# Binder side chains at a tyrosine loop of a YdhG-like protein

A tyrosine on a loop, next to a lysine, is the landmark of this site on a bacterial YdhG-like domain-containing protein. A 79-residue minibinder meets it with its first and third helices. All structures and changes in binding described here are computed, not measured.

Target sequence: MTRYIMTEAEKENLINLLDSLVMAAVPKASKVAKYGGTLYTLKPDEKEGQFCGVFPYKAHVQLSFAHGASLDDPDGLLEGGGKFRRHLTYKSTDDVDANVVKRFCKAAIKL

Starting binder: SELSAEERLQFVMELSDYAEDLRDNPELGRRILDLIRRLAEESDDPRERQRLRQIRRNFKEDLEEAARRSGSAAAPEYQ

Here is the predicted structure of the unmutated complex.
Amino acid sequence: MTRYIMTEAEKENLINLLDSLVMAAVPKASKVAKYGGTLYTLKPDEKEGQFCGVFPYKAHVQLSFAHGASLDDPDGLLEGGGKFRRHLTYKSTDDVDANVVKRFCKAAIKL
Amino acid sequence: SELSAEERLQFVMELSDYAEDLRDNPELGRRILDLIRRLAEESDDPRERQRLRQIRRNFKEDLEEAARRSGSAAAPEYQ
């Protein structure tokens, strides 16, 4: 019995849900494979165009916002200690609030 | 203290934010790349090793790009 590991199917379902929500919020986004995950960008030739990414780990999936430290977060949902980067952590599709994802994605592209 | 595999990966991901700041301190950039290499070499988990090696390549690329965009007179060498 796996204590701290999502099954590959569970992880894949969560990744696909997050991808669908990001693309619904930002239909013009391009995807770039980096850092073991998917980066979403409006300018694929420029680092400044990256606004978020989906990064799978052993026991969770993160939706990471490249400039999450600059996003309005009155409910304190964003995690992380980077200079700019913040993320949301998901352990199942049940953890995903579609409105939160879309709101942060739309805010991120306006930075 | 001992970092879990997840904590190591999160730390390395957060370091990518600093690529622009490291363009003027390439020795620190090299030390960070060496740290990621050591974390990969010390890992007993093949998936973690592969991912850390991918992240190292991506971070090296970001450091090199930051150096080029700054117009530095001498481009740093990263191994």

Binder helix 1 runs from the target's Y57–H60 loop, past target Y35, to the target's G82–R85 loop. Helix 3 lies along target K34 and Y35. Changes always refer to the binder, and each variant is compared with its parent, the best design up to that point.

## Helix 3 and the tyrosine loop

The first variant is Y18K+R51K+N58M. In the parent, Y18 rests against target K83, R51 hydrogen-bonds to the backbone of target Y35 and P56, and N58 lies against target K34 and Y35, bonding to the latter's backbone. The changes are expected to hurt badly, and the binder cannot be placed reliably. Lysine lacks arginine's broad array of hydrogen-bond donors and methionine lacks asparagine's amide, so weakened backbone bonding is one possible cause.

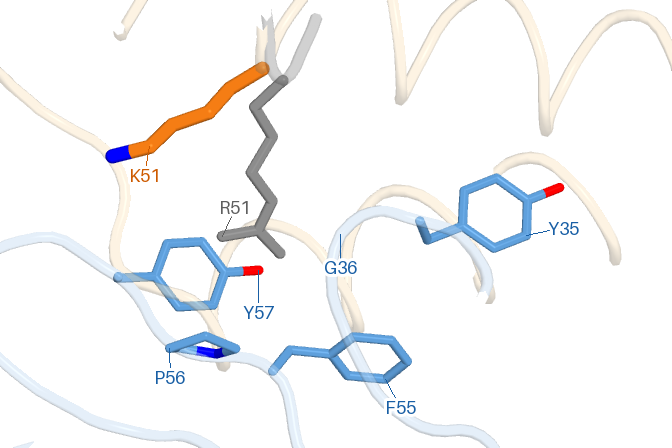
R51K overlaid on the parent's pose near target Y35, G36 and P56, with the old side chain gray, the new one orange and target residues blue. In every panel, a dashed line is a polar contact in that particular model; only those that persist from model to model count as bonds in the text.

In Y18F+D62E+R69E, Y18 loses its hydroxyl beside target K83. D62 forms salt bridges with target K34 and K47 and a hydrogen bond with target Y35, while R69 has no lasting contact. This set is also expected to hurt greatly, leaving the binding mode uncertain. Glutamate keeps the charge at 62, but its extra length may misplace the carboxylate.

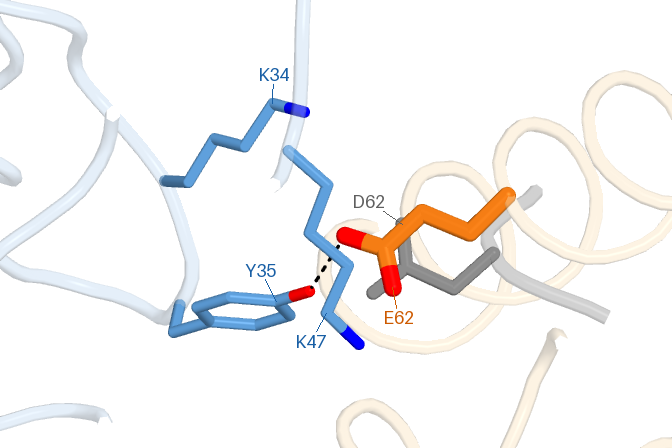
D62E with target K34, Y35 and K47.

A5S alters a helix 1 residue that makes no regular contact with the target. It is expected to help, and the variant becomes the parent. S5 stays off the target too, although neighboring E6 gains a hydrogen bond to target H60. Any benefit is probably indirect, through the start of the helix.

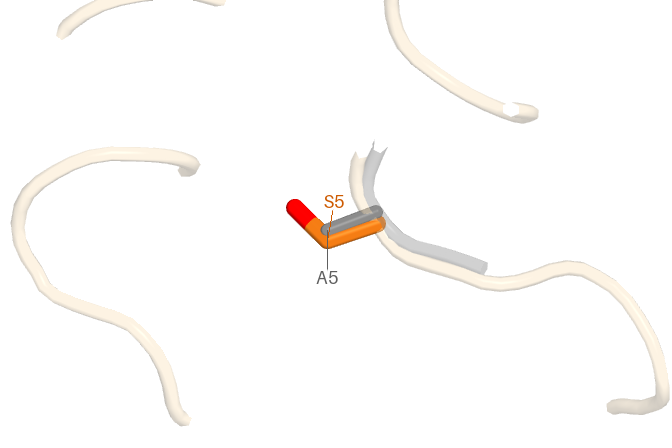
A5S, with no target residue near enough to show.

R47K+F59L+R69I changes R47, which pairs with target E8 near the like-charged target K11, and F59, whose backbone bonds to target Y35, along with the noncontacting R69. The combination is expected to hurt. Binder K47 loses the salt bridge, L59 only grazes target Y35, and I69 remains unengaged. Bonds from E6 to target H60 and from R51 to target Y35 also disappear, as does S16's packing against that tyrosine, suggesting a wider loosening.

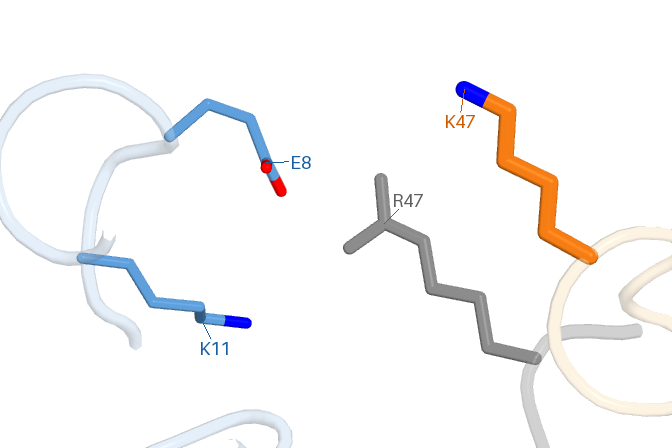
R47K with target E8 and K11.

Q54K+D62W+R69K replaces Q54, which brushes target G36, the free R69, and D62, here bonded to target Y35 and K47. It is expected to hurt severely, and no dependable complex emerges. Tryptophan plausibly suits position 62 poorly, being bulky and unable to pair with a lysine's charge as a carboxylate does.

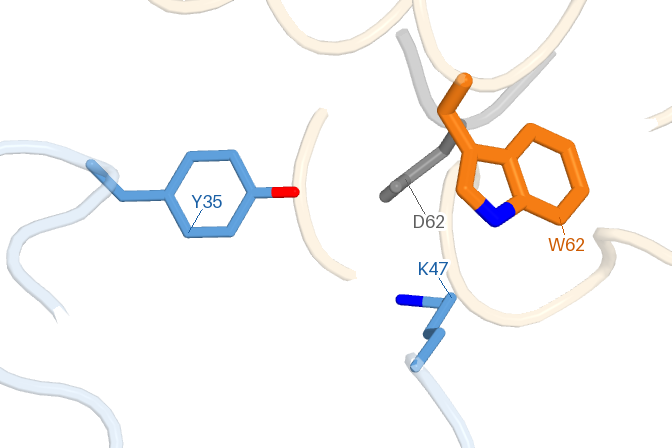
D62W with target Y35 and K47.

## Contacts along both helices

In L9W+D21Y+D62E, the original residues are L9 against target Y57, D21 in a salt bridge with target K83, and D62 between target Y35 and K47. The variant is expected to hurt substantially, with no trustworthy placement. D62E recurs in an unfavorable set, though crowding at 9 or the loss of charge at 21 could also be responsible.

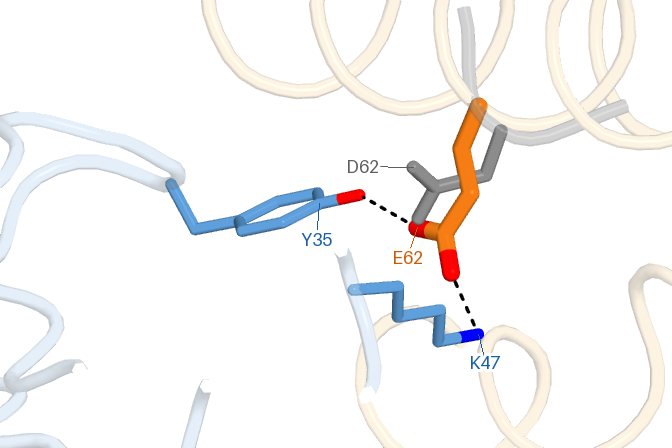
D62E with target Y35 and K47.

E6I+I55Y+N58Y removes E6, which hydrogen-bonds to target H60 and the backbone of target K58 and A59, and alters two residues lying against target Y35. These changes are expected to hurt. Both new tyrosines still contact target Y35, but I6 disengages and position 58 loses its hydrogen bonds. D17's salt bridge to target R85 and D62's bond to target Y35 also go. New backbone bonds made by Y18 and Q54 apparently do not compensate.

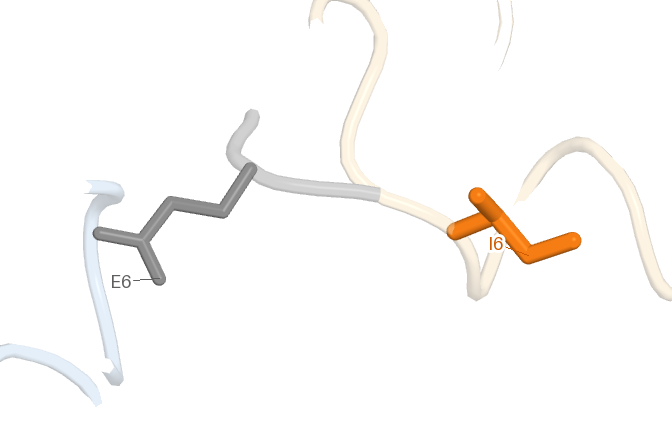
E6I, with the parent overlaid on the variant's pose and no target residue close enough to draw.

R51Q+E61Q+R69K involves R51, which lies against target G36 and bonds to the backbone of target Y35 and P56. E61 only skims target K34, and R69 is unengaged. Predicted binding falls, so this set is expected to hurt. Q51 keeps only the bond to target P56, Q61 and K69 make no lasting contact, and Y18 gains a backbone bond to target K83. Glutamine seems too short to bridge the target backbone as arginine does.

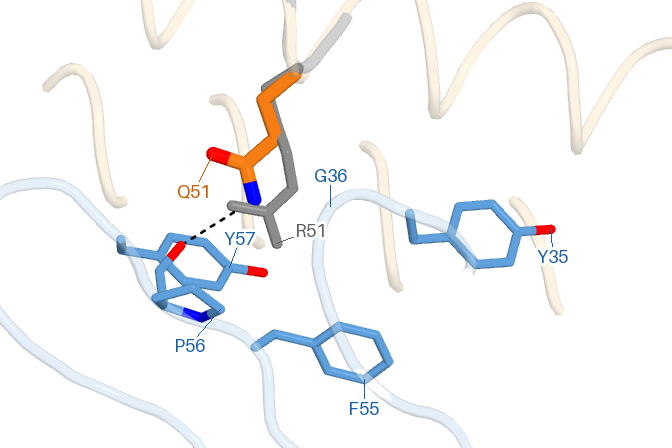
R51Q with target Y35, G36 and P56.

E6K+D17F+I55M reverses the charge of E6 at the target's K58–H60 segment and replaces I55 beside target Y35. It also removes D17, which bonds to the backbone of target K83, F84 and R85 and pairs with R85's charge. The set is expected to hurt heavily, and its pose is unresolved. A lysine facing target K58 may be repelled, but the individual effects cannot be separated.

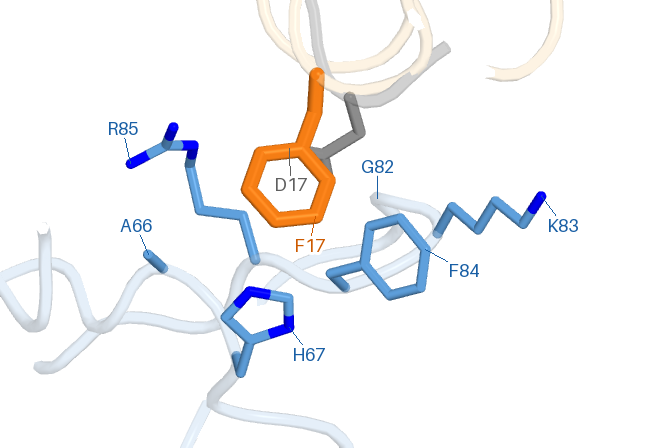
D17F overlaid on the parent's pose near target K83, F84 and R85.

## Helix 1 and the histidine loop

E6D+Q10E+M13V shortens the acid at 6, adds a charge to Q10, which bonds to target Q62, and trims M13, which lies against target Y35 and F55. Together they are expected to help greatly, and all are carried forward. D6 retains the backbone bonds to target K58 and A59 while nestling against target Y57, K58 and H60. E10 bonds to target H60 and Q62 and contacts target Y57. V13 only grazes the target, E14 withdraws from target G81 and G82, and Y18 bonds to the backbone of target K83. A closer fit of the two acids around the histidine loop may explain the gain, though no change is isolated.

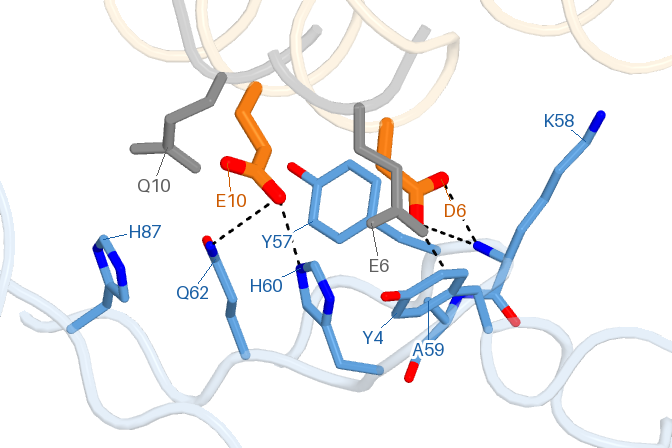
E6D and Q10E with target Y57, K58, A59, H60 and Q62.

L9W+E14H+N58M changes L9 beside target Y57, E14, now in marginal contact with target G82 and H87, and N58 at target K34 and Y35. It is expected to hurt sharply, and the binder has no convincing position. L9W and N58M each repeat from an unfavorable set, consistent with limited room at 9 or a need for hydrogen bonding at 58.

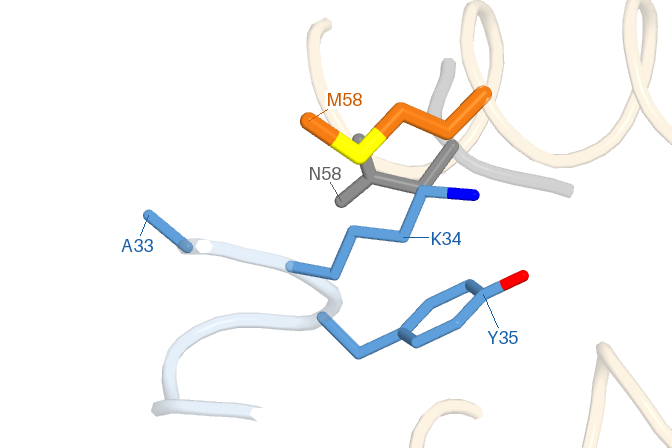
N58M with target A33, K34 and Y35.

In V13T+D21Q+D62H, V13 lightly contacts target Y35 and Y57, D21 pairs with target K83, and D62 engages target K34, Y35 and K47. The prediction is that these changes hurt considerably, with no reliable binding mode. Removing two acids that face target lysines is a plausible cause.

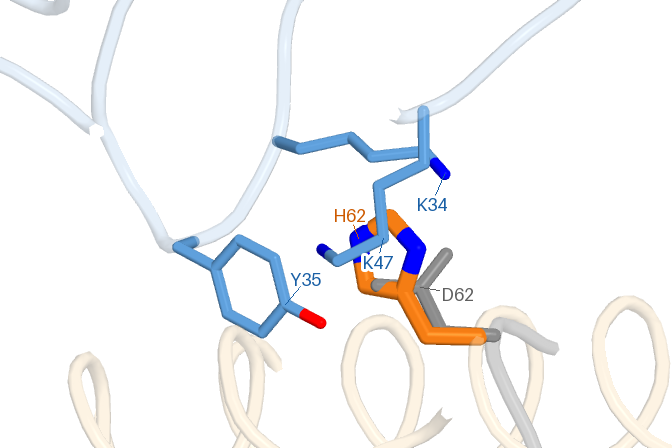
D62H overlaid on the parent's pose near target K34, Y35 and K47.

## The tyrosine's flanks and the K83 loop

N58D alone converts the amide beside target K34 and Y35 into a carboxylate. It is expected to make little difference and is not retained here. D58 preserves the packing and the bond to the target backbone, and its own backbone also bonds to target Y35. A short polar side chain seems to matter more here than charge.

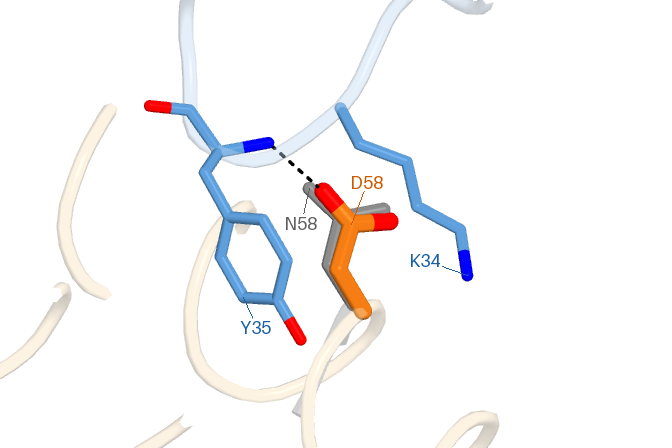
N58D with target K34 and Y35.

D21E+Q50R+Q54I lengthens the acid paired with target K83 and replaces the noncontacting Q50 and Q54, which brushes target G36. This variant is expected to help and becomes the parent. E21 keeps the salt bridge, R50 stays clear of the target, and I54 settles against target Y35. Y18 trades its backbone bond to target K83 for contact with target F84. Extra nonpolar cover for the target tyrosine is a reasonable explanation, although all three changes may contribute.

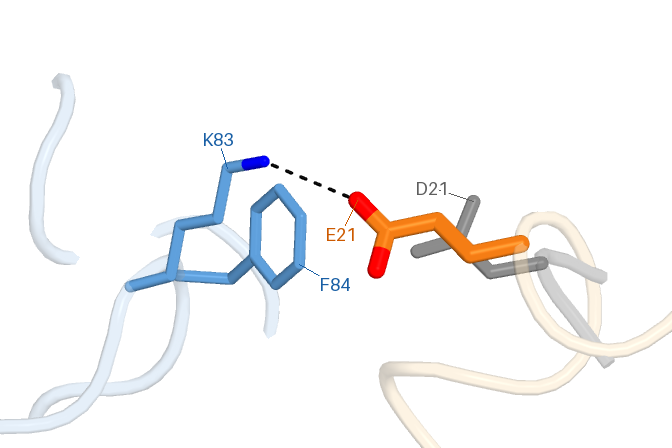
D21E with target K83 and F84.

N58Q+E65R+R69N extends the amide at target K34 and Y35. It also replaces E65, loosely near target D45 and K47, and R69, loosely near target E48. The result is expected to hurt. Q58 keeps its contacts, but R65 and N69 make none, I54 leaves target Y35, and D62 no longer lies snugly against target K47. Although E20 escapes the like charge of target E48, helix 3 may sit less well overall.

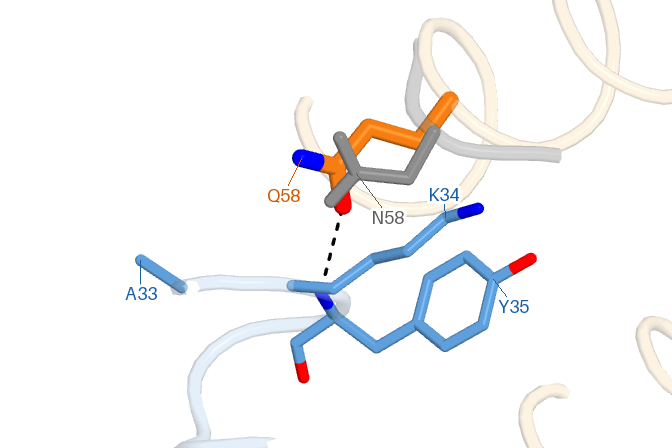
N58Q with target A33, K34 and Y35.

D24N neutralizes a helix 1 residue outside the contact surface. It is expected neither to help nor to hurt, and the parent stands. N24 also stays away from the target, which probably explains the indifference, even though Y18 regains its backbone bond to target K83.

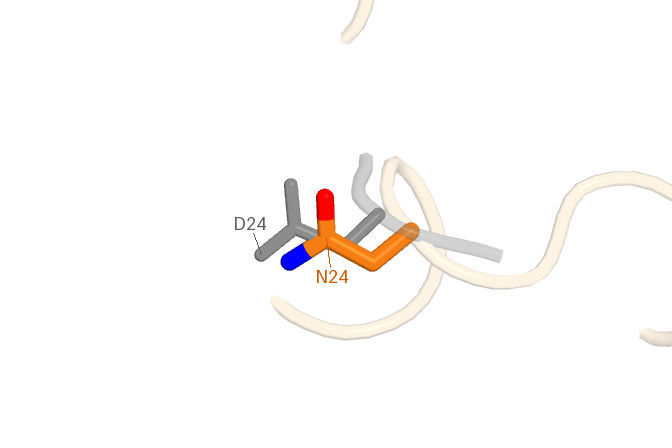
D24N, with no target residue within drawing range.

S16A+D17F+N58D changes S16, which lies against target Y35, D17, which pairs with target R85, and N58 at target K34 and Y35. The combination is expected to help and is kept. A16 stays against target Y35 and bonds to it through its own backbone, V13 closes onto the same ring, and D58 keeps the asparagine's contacts. F17 reaches target Y35, L39, F55 and R85, while E21's salt bridge and Y18's packing at the target's K83 loop are lost.

Nonpolar burial appears to outweigh these losses. Since N58D was neutral in an earlier parent, S16A and D17F are the likelier contributors. D17F previously fared poorly alongside E6K and I55M, with M13 still present, so its value may depend on its surroundings.

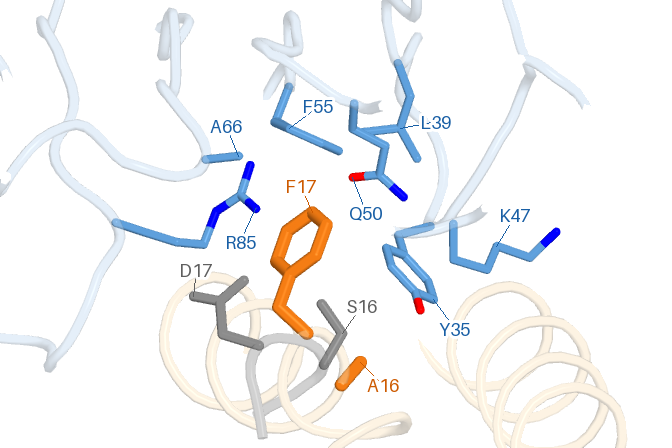
D17F and S16A with target Y35, L39, F55 and R85.

## The complex as a whole

The last variant is the best overall, with a confidently modelled interface and much stronger predicted binding than the start. It carries A5S+E6D+Q10E+M13V+S16A+D17F+D21E+Q50R+Q54I+N58D.

Final binder: SELSSDERLEFVVELAFYAEELRDNPELGRRILDLIRRLAEESDDPRERRRLRIIRRDFKEDLEEAARRSGSAAAPEYQ

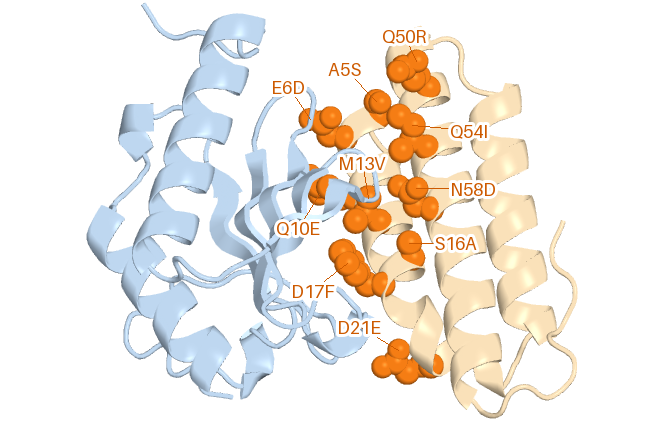
The final complex, with the target pale blue, the binder pale orange and side chains that differ from the start as orange spheres.

The predictions favor enclosing target Y35 with compact nonpolar side chains at binder positions 13, 16, 54 and 55, plus a phenylalanine at 17 that extends to target L39 and F55. At the histidine loop they favor acids at 6 and 10, with leucine at 9 against target Y57. On helix 3 they favor arginine at 51 for the target backbone, asparagine or aspartate at 58, and aspartate at 62 between target K34 and K47. Binder R47 and D45 add salt bridges to target E8 and K58, respectively.

Most changes were made in groups, so the cautions are provisional. The predictions disfavor sets that remove the acid at 6, put tryptophan at 9, replace the arginines at 47 or 51, enlarge position 58, or exchange the aspartate at 62, even for glutamate.